Reshaping a nanobody on a bacterial Zn-ribbon/OB-fold protein

A good binder answers the chemistry of the surface it covers, and this surface asks for several things at once. The target is a bacterial protein with a Zn-ribbon domain and an OB-fold. Its strands offer greasy and aromatic side chains: Leu54, Tyr74, Ile76, Val87 and Met89, with Leu117 from a helix nearby. Beside them lies a basic patch of Arg25, Arg31 and Lys35, with the acidic Asp36 close by. Polar residues such as Asn60 and Gln61 line another edge.

Target sequence: MGSQFLIGLRDKKKIMGMRCPTCNRVYVPARSACKDCFGQLSEWVEVSDKGTLLTYTICNQPNRVQPTALPIVYGIIQLDGADTGFVHMLGEVEPEQLRIGMRVQAVFKEKRDASILDIKYFKPLA

The binder is a nanobody, a single antibody domain that grips mainly through three loops, CDR1 to CDR3. Residues are numbered sequentially along each chain.

Starting nanobody: QVQLVESGGGLVQAGGSLRLSCAASGSISDLQFLGWYRQAPGKQRELVAAILLGFGIIYADSVKGRFTLSRDNAKNTVYLQMNSLKPEDTAVYYCNVLEDLFYWGQGTQVTVSS

Predicted structure:
């Protein structure tokens, strides 16, 4: 995961991807090489902090290393402007309300340290 | 284009074990997500287990303690060890990586008889 991606989360509350100039795919999180043509990626683009929930899993088992309130919901989200899935926790949603295809939006922490957890979770978009 | 080939499915009695393999055509060592999904007839495709950058390995509640995800970066292969299998585990199992959201292989059928 590129350092400019994490700095964008910390400093700007923005989600950055990288575009392949040959294939035009936008990768989020950022990566240095295209999966399809293997060319070096150097173009940064901003993607939306809103997206569509592609799938999810509900975890009712505690993570003894990372204390987190149960249940923990992990989703795969396609952010608007991206051609890849983005994995993160979901929040402000009950498990019974989850639907594949629902719209979601990132919630950023106030105090950020250039980590993927600078995004607290994705919540349903009202 | 990443190519993923699932294998290792079959027919097994309840309580038995299977090991699924997902062979990738390229390096898997720096991927954000390496995971297994399953789809039973008439049900939505669900995430079973995944290695996630920044979150470690996660398991769906229905398989935790019975299934183990692992990878071999030298062979570009992800494994799903399935123990204590139940009829409810019957499904087609797919592997995927999060760099091609619309790219599903043929899957591998797992059938667990009582």
């Amino acid at each position: 995961m590129g350092s400019q991606f994490l700095i964008g989360l910390r400093d700007k509350k923005k989600i950055m991807g990288m575009r392949c100039p040959t294939c035009n795919r936008v990768y989020v999180p950022a990566r240095s090489a295209c999966k399809d043509c293997f060319g070096q990626l150097s173009e940064w683009v901003e993607v939306s902090d809103k997206g569509t929930l592609l799938t999810y899993t509900i975890c009712n088992q505690p993570n003894r290393v990372q204390p987190t309130a149960l249940p923990i919901v992990y989703g795969i989200i396609q952010l608007d402007g991206a051609d890849t899935g983005f994995v993160h926790m979901l929040g402000e949603v009950e498990p019974e309300q989850l639907r594949i295809g629902m719209r979601v939006q990132a919630v950023f922490k106030e105090k950020r340290d250039a980590s993927i957890l600078d995004i607290k979770y994705f919540k349903p978009l009202a | 284009q990443v190519q993923l080939v699932e294998s290792g499915g079959g027919l097994v009695q309840a309580g038995g074990s299977l090991r699924l393999s997902c062979a990738a055509s390229g390096s898997i060592s720096d991927l954000q997500f390496l995971g297994w999904y399953r789809q039973a007839p008439g049900k939505q495709r669900e995430l079973v287990a995944a290695i996630l950058l920044g979150f470690g390995i996660i398991y769906a509640d229905s398989v935790k303690g019975r299934f183990t995800l692992s990878r071999d970066n030298a062979k570009n292969t992800v494994y799903l060890q399935m123990n204590s299998l139940k009829p409810e585990d019957t499904a087609v199992y797919y592997c995927n990586v999060l760099e091609d959201l619309f790219y599903w292989g043929q899957g591998t059928q797992v059938t667990v008889s009582s």

At the start, Phe55 in CDR2 packs against target Tyr74, Met89 and Leu117. In CDR3, Leu98 packs on Ile76 and Val87, while Glu99 and Asp100 form salt bridges with the basic patch. Each mutant below is compared with the current lead, the best design so far. Structures and binding effects alike are computed estimates, and only experiments could confirm them.

1. The first mutant carries Leu98→Tyr/Glu99→Trp, both in CDR3, and is predicted to improve binding, so both swaps carry forward. Leu98 packs on target Ile76, Gly85 and Val87; Tyr98 keeps the first two and adds a side-chain hydrogen bond to the backbone of Gly85. Glu99 gives up its salt bridge with Arg31, and Trp99 packs on Lys35 instead. The whole pose also shifts, so the gain can't be assigned to either swap; Tyr98's mix of ring and polar group may contribute.

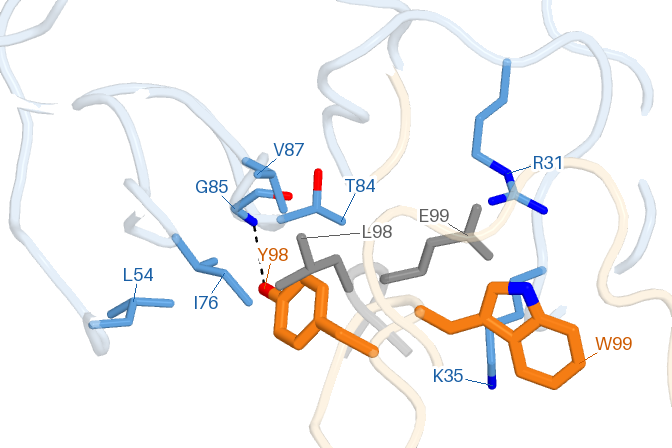
Close-up of Leu98→Tyr/Glu99→Trp, with the old side chains in gray, the new ones in orange and target residues, including Lys35, Ile76, Gly85 and Val87, in blue. Only one of the repeated predictions is pictured each time, with dashes for its possible hydrogen bonds; a bond that most other predictions lack is treated as absent in the text.

2. Next comes Gln32→Arg/Tyr59→His, in CDR1 and CDR2. It is predicted to impair binding severely, and the lead stands. In the lead, Gln32 packs on target Pro29 and Phe86 and hydrogen-bonds to the backbone of Val87, while Tyr59 uses its own backbone to reach Gln61. The mutant's modelled complex is too uncertain to read new contacts from. A charged Arg may suit the greasy surroundings of position 32 poorly, but the swaps are not separated.

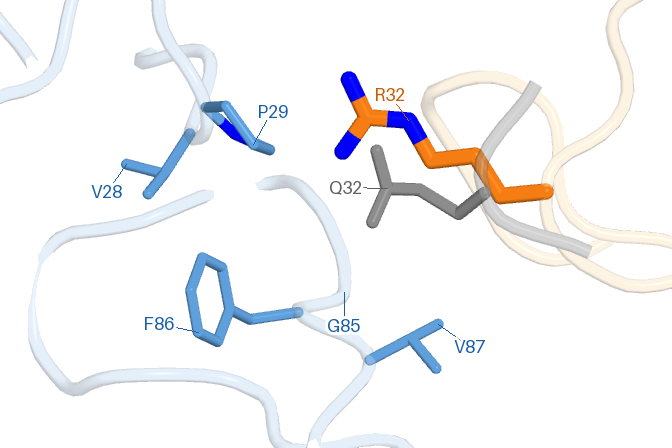
Close-up of Gln32→Arg beside target residues Pro29, Phe86 and Val87.

3. Leu53→Ile/Tyr98→Asn pairs a CDR2 swap with one in CDR3. Binding is predicted to be impaired, and neither swap is kept. Residue 53 matters little to the contacts: Leu53 only grazes target Met1, and Ile53 only grazes Ile116. Tyr98, however, loses its packing on Ile76 and Gly85. Asn98 hydrogen-bonds to the backbone of Val28 and pairs backbone to backbone with Gly85. The pose shifts again; one plausible reading is that a small polar side chain can't replace the aromatic ring.

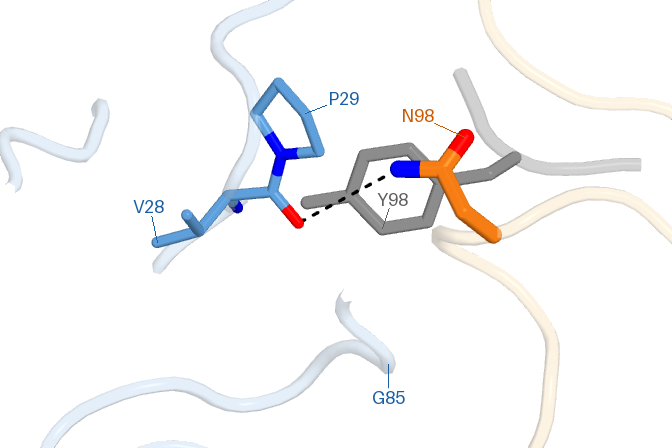
Close-up of Tyr98→Asn near target residues Val28, Pro29 and Gly85, with the old binder laid onto the new pose.

4. Asp100→Gly, a single swap in CDR3, is predicted to impair binding drastically, leaving the lead unchanged. Asp100 forms salt bridges with target Arg25 and Lys35, despite having the like-charged Asp36 nearby. Gly100 has no side chain to offer, and the model no longer settles on a dependable arrangement. The likely cause is the loss of a negative charge facing a basic patch.

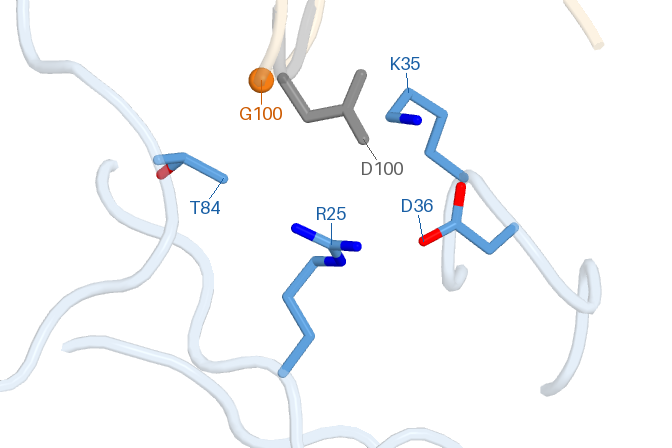
Close-up of Asp100→Gly beside target residues Arg25, Lys35 and Asp36.

5. The mutant Leu53→Ser/Tyr98→Lys is predicted to impair binding by a wide margin, so the lead holds. Leu53 has little contact to lose, whereas Tyr98 has both its packing on target Ile76 and Gly85 and its hydrogen bond to the Gly85 backbone. No trustworthy placement emerges for either new side chain. Lys98 would put a positive charge beside greasy Ile76, a probable mismatch, though the pair leaves the blame shared.

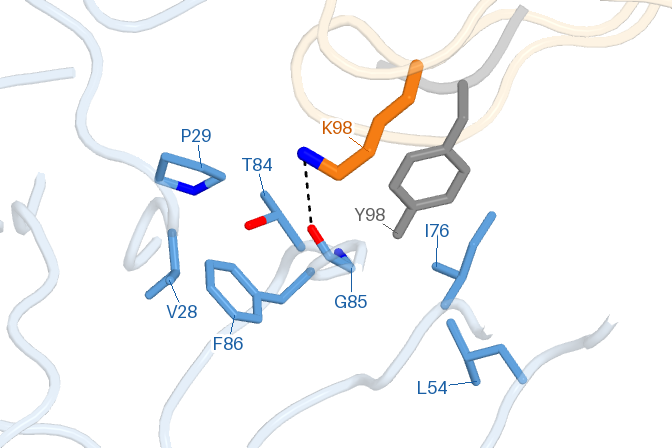
Close-up of Tyr98→Lys with target residues Leu54, Ile76, Thr84 and Gly85.

6. Tyr98→Gly tests the same CDR3 position alone. The swap is predicted to impair binding greatly, and Tyr98 stays. Here the side chain simply disappears, taking with it the ring against target Ile76 and the hydrogen bond to the Gly85 backbone. The predicted complex becomes unreliable. Because nothing else changes, this is the clearest sign that the lead depends on the Tyr98 side chain.

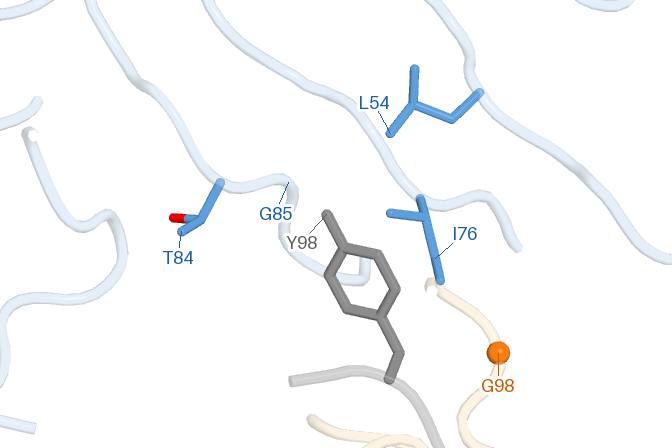
Close-up of Tyr98→Gly near target residues Ile76 and Gly85, with the mutant laid onto the earlier design's pose.

7. Leu52→Gln, in CDR2, is predicted to impair binding heavily, and the lead remains as it was. Leu52 packs on the ring of target Tyr74. Gln52 is of similar size but polar, and the model gives it no dependable position. A plausible explanation is that an amide is a poor match for a contact built on greasy packing.

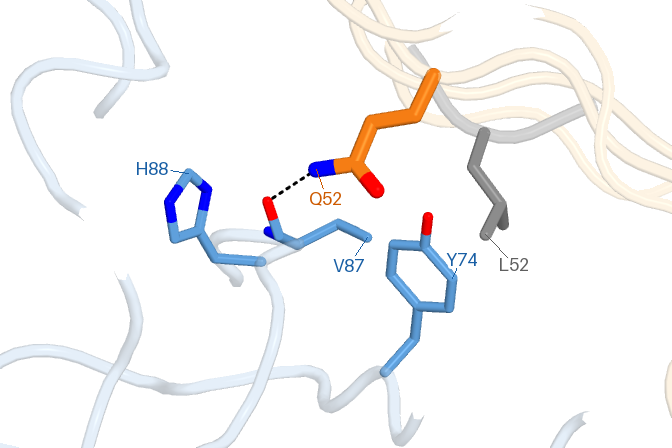
Close-up of Leu52→Gln beside target residues Tyr74, Val87 and His88.

8. Gly54→Trp/Leu101→Arg joins a CDR2 swap to one in CDR3. It is predicted to improve binding, and both swaps enter the lead. Neither Gly54 nor Leu101 makes a lasting contact in the previous lead. Trp54 now packs on target Pro29, Phe86 and Ile116, and Arg101 forms a salt bridge with Asp36, although Arg25 puts a like charge nearby. Asp100 loses its salt bridge with Lys35. New aromatic packing and a new charge pair could each help, but their shares are unknown.

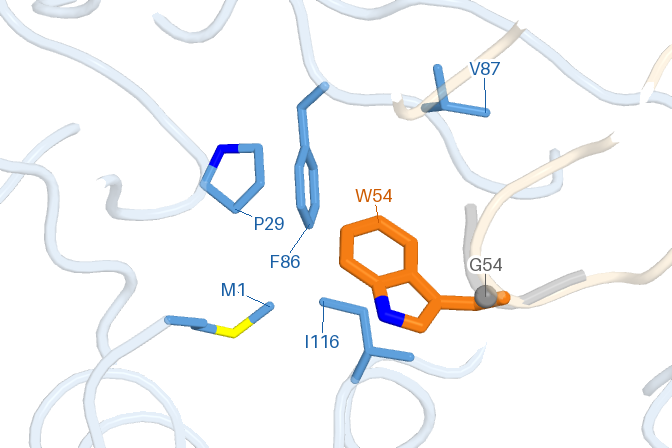
Close-up of Gly54→Trp with target residues Pro29, Phe86 and Ile116.

9. Tyr59→Asp/Tyr98→Lys is predicted to impair binding severely, and the lead is retained. Asp59 only grazes target Gln61, losing the backbone hydrogen bond that Tyr59 makes. Lys98 still packs on Ile76 but gives up Gly85 and the hydrogen bond to its backbone. Phe102 also lets go of Thr55. The lost polar contact at position 98 may matter, yet the pair does not isolate it.

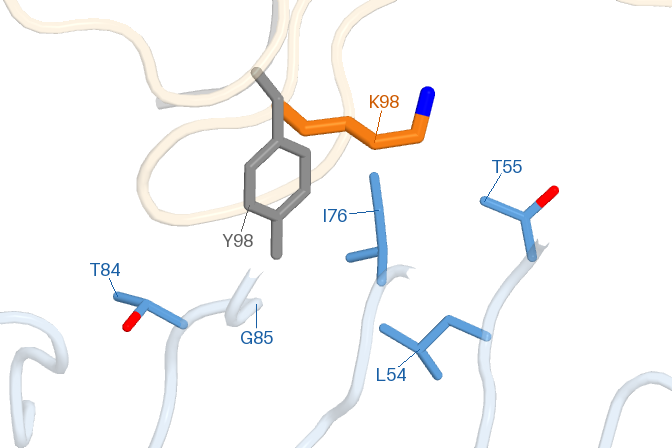
Close-up of Tyr98→Lys beside target residues Thr55, Ile76 and Gly85.

10. In CDR2, Leu52→Tyr is predicted to leave binding about the same, so Leu52 is kept. Tyr52 does make more of the site: it packs on target Tyr74, Thr57 and Val87 and hydrogen-bonds to Thr57. Meanwhile Asp61 loses its hydrogen bond to Asn60. The gains and that loss may offset each other. Unlike Gln52, this side chain retains a large nonpolar surface, which may be why it is tolerated.

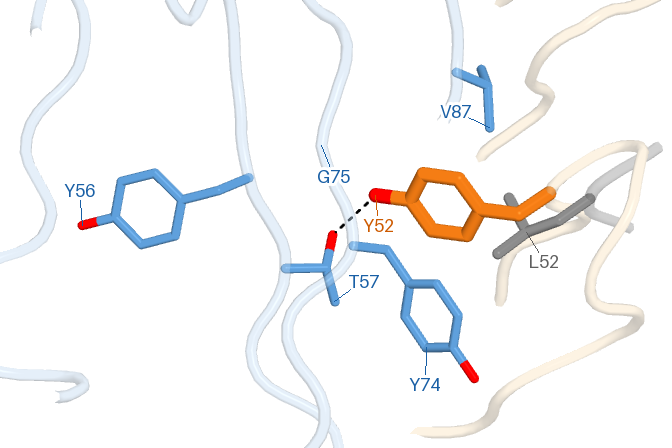
Close-up of Leu52→Tyr near target residues Thr57, Tyr74 and Val87.

11. Phe55→Ile swaps one greasy CDR2 side chain for another, and it is predicted to impair binding; Phe55 stays. The Phe55 ring packs on target Tyr74, Val87, His88 and Met89. Ile55 keeps Tyr74 and Met89 and picks up Asn63 and Val65, but leaves Val87 and His88. Leu47, Ile58 and Asp61 each lose a contact too. Greasiness alone seems insufficient here; the flat aromatic ring probably fits better.

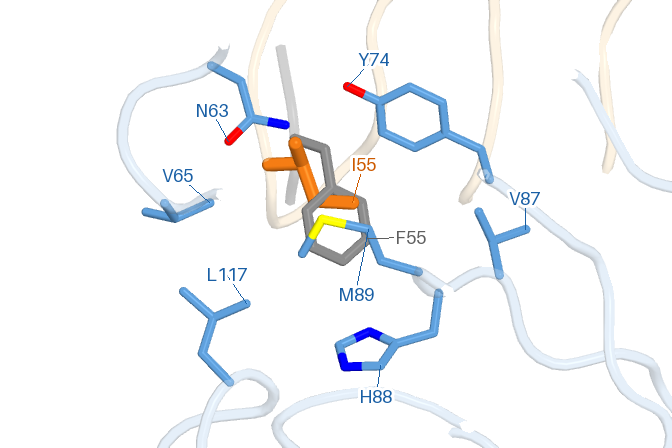
Close-up of Phe55→Ile with target residues Asn63, Tyr74, His88 and Met89.

12. Phe55→Asn makes the same position polar. It is predicted to impair binding far more than a modest loss would suggest, and the lead is unchanged. Asn55 finds no lasting contact on the target. Trp54 turns to Tyr74, Val87 and His88, abandoning Pro29 and Phe86. One residue's failure thus appears to cost a neighbor its place, probably because a small polar group can't fill a greasy, aromatic site.

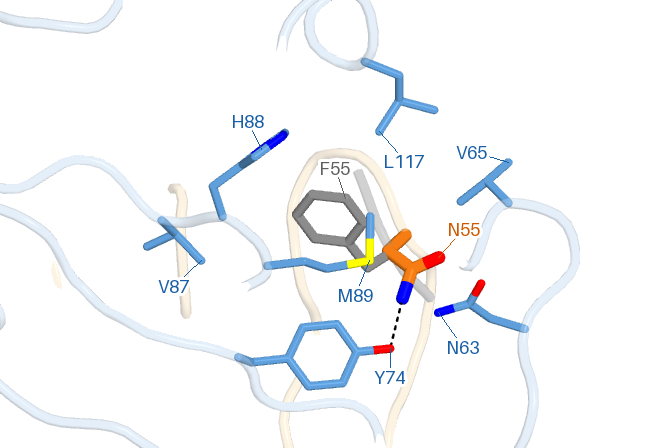
Close-up of Phe55→Asn beside target residues Tyr74, Val87, His88 and Met89.

13. Phe55→Ser/Tyr98→Phe touches CDR2 and CDR3 together and is predicted to impair binding drastically. Neither swap is adopted. Ser55 is too small and polar to replace the Phe55 ring, while Phe98 keeps a ring but can't make Tyr98's side-chain hydrogen bond to the backbone of target Gly85. The model is too unsure to show what either does, so the value of that hydrogen bond alone stays open.

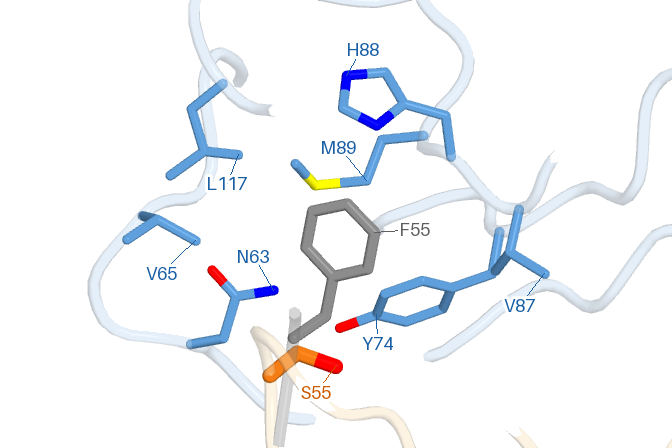
Close-up of Phe55→Ser near target residues Tyr74, Val87, His88 and Met89.

14. Asp30→Tyr/Leu52→Phe combines CDR1 and CDR2 swaps. Binding is predicted to be impaired, and the lead stays put. Tyr30 merely brushes target Met1 and Arg31, much as Asp30 brushes Arg31. Phe52 packs on Tyr74 and also on Val87, an apparent gain. Elsewhere, Leu47 lets go of Thr57, Asp61 loses Asn60, and Arg101 comes near the like-charged Lys35. These side effects may outweigh the added packing, but the contacts don't settle which swap is responsible.

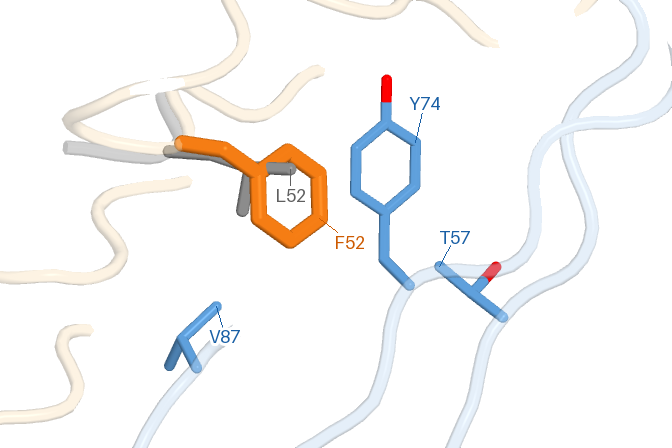
Close-up of Leu52→Phe with target residues Thr57, Tyr74 and Val87.

15. Trp99→Asp, a lone CDR3 swap, is predicted to improve binding and is carried forward. Trp99 packs on target Lys35; Asp99 instead forms salt bridges with both Arg31 and Lys35. Asp100 also gains packing on Tyr27, while Phe102 loses Thr55. The simplest explanation is charge: an acid suits two basic neighbors better than a neutral ring does.

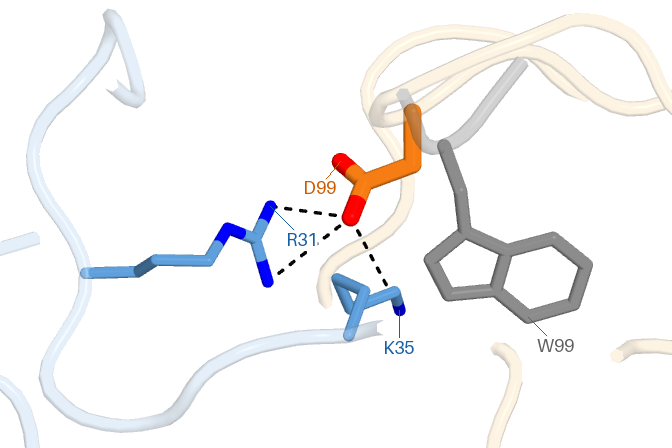
Close-up of Trp99→Asp beside target residues Arg31 and Lys35.

16. Asp99→Gln then probes that position again. It is predicted to impair binding, so Asp99 stays. Gln99 still packs on target Lys35 and hydrogen-bonds to it, but without a charge it forms no salt bridge. Asp30 picks up one with Arg31, and Phe102 regains Thr55, while Gln32 loses its hydrogen bond to the Gly85 backbone. Polarity without negative charge seems to be only a partial substitute.

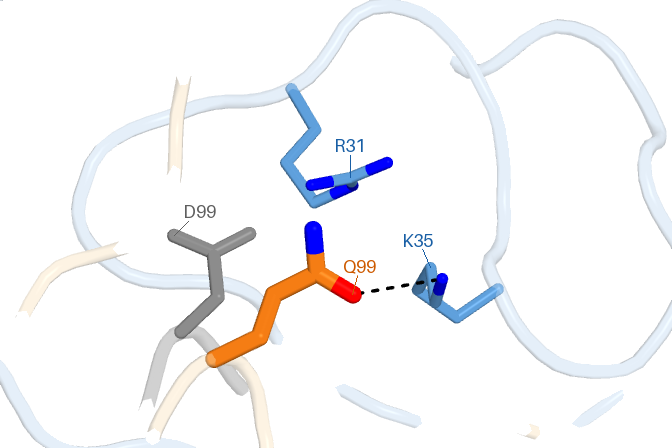
Close-up of Asp99→Gln with target residues Arg31 and Lys35.

17. Tyr59→Asn, in CDR2, is predicted to leave binding essentially unchanged, and the lead keeps Tyr59. The backbone hydrogen bond to target Gln61 survives, and the Asn59 side chain adds another to the same residue. That extra bond brings no visible benefit, perhaps because it sits at a polar edge where water competes.

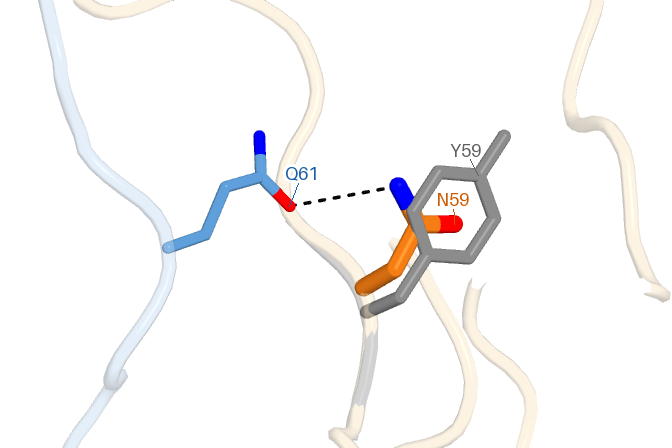
Close-up of Tyr59→Asn beside target residue Gln61.

18. Phe55→Ile/Asp100→Glu is predicted to impair binding severely, and neither swap is accepted. Ile55 keeps target Tyr74 and Met89 but loses His88 and Leu117. Glu100 holds the salt bridge with Arg25 yet no longer packs on Tyr27. Leu47, Ile58 and Tyr59 lose contacts as well. Ile55 was already unfavorable alone in an earlier lead; Glu100, with the same charge but a longer side chain, may add to the harm, though it is never tested by itself.

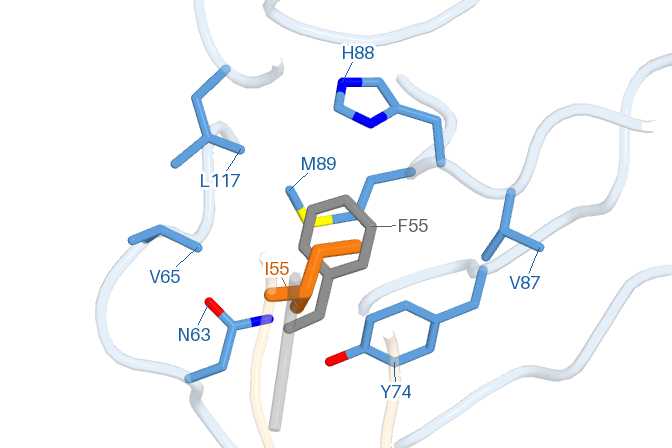
Close-up of Phe55→Ile near target residues Tyr74, His88, Met89 and Leu117.

The best design overall is therefore the lead from mutant 15. Relative to the starting nanobody it carries Gly54→Trp, Leu98→Tyr, Glu99→Asp and Leu101→Arg, and it is predicted to bind far better.

Final nanobody: QVQLVESGGGLVQAGGSLRLSCAASGSISDLQFLGWYRQAPGKQRELVAAILLWFGIIYADSVKGRFTLSRDNAKNTVYLQMNSLKPEDTAVYYCNVYDDRFYWGQGTQVTVSS

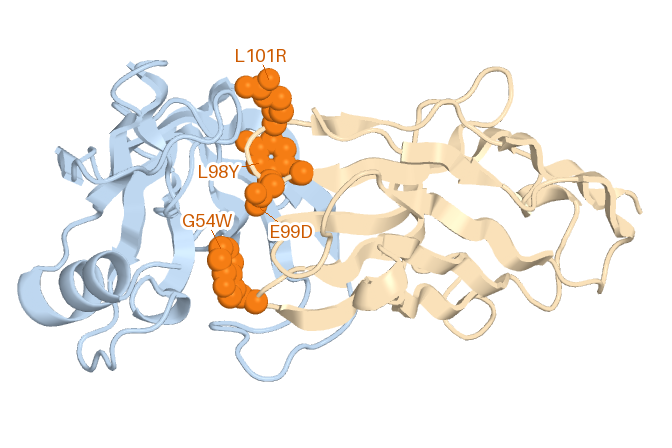
The whole final complex, with the target in pale blue, the nanobody in pale orange and the side chains that differ from the start shown as orange spheres.

What does this target want from a binder? The predictions favor a greasy, aromatic CDR2 beside an acidic stretch of CDR3. Position 55 wants Phe against target Tyr74, His88, Met89 and Leu117; Ile is a weaker stand-in, and Asn fails badly. Position 52 wants a side chain with ample nonpolar surface against Tyr74: Leu and Tyr serve about equally, while Gln does not. Trp54 looks useful over Pro29, Phe86 and Ile116, though it arrived together with Arg101, whose salt bridge with Asp36 may also help.

In CDR3, position 98 needs a real side chain, and Tyr is the best seen, packing on Ile76 while bonding to the Gly85 backbone. Asn, Lys and Phe all appear in losing mutants, but only alongside other swaps. Positions 99 and 100 face Arg25, Arg31 and Lys35, so the predictions favor acids there. Asp99 does better than Trp or Gln, but is never compared directly with the original Glu, and removing the Asp100 side chain is very costly.

Position 59 is more forgiving, since its main contact comes from the backbone: Asn is tolerated, while His and Asp were tried only in losing pairs. Above all, the predictions advise against putting small or polar groups on the greasy strands, or giving up negative charge opposite the basic patch.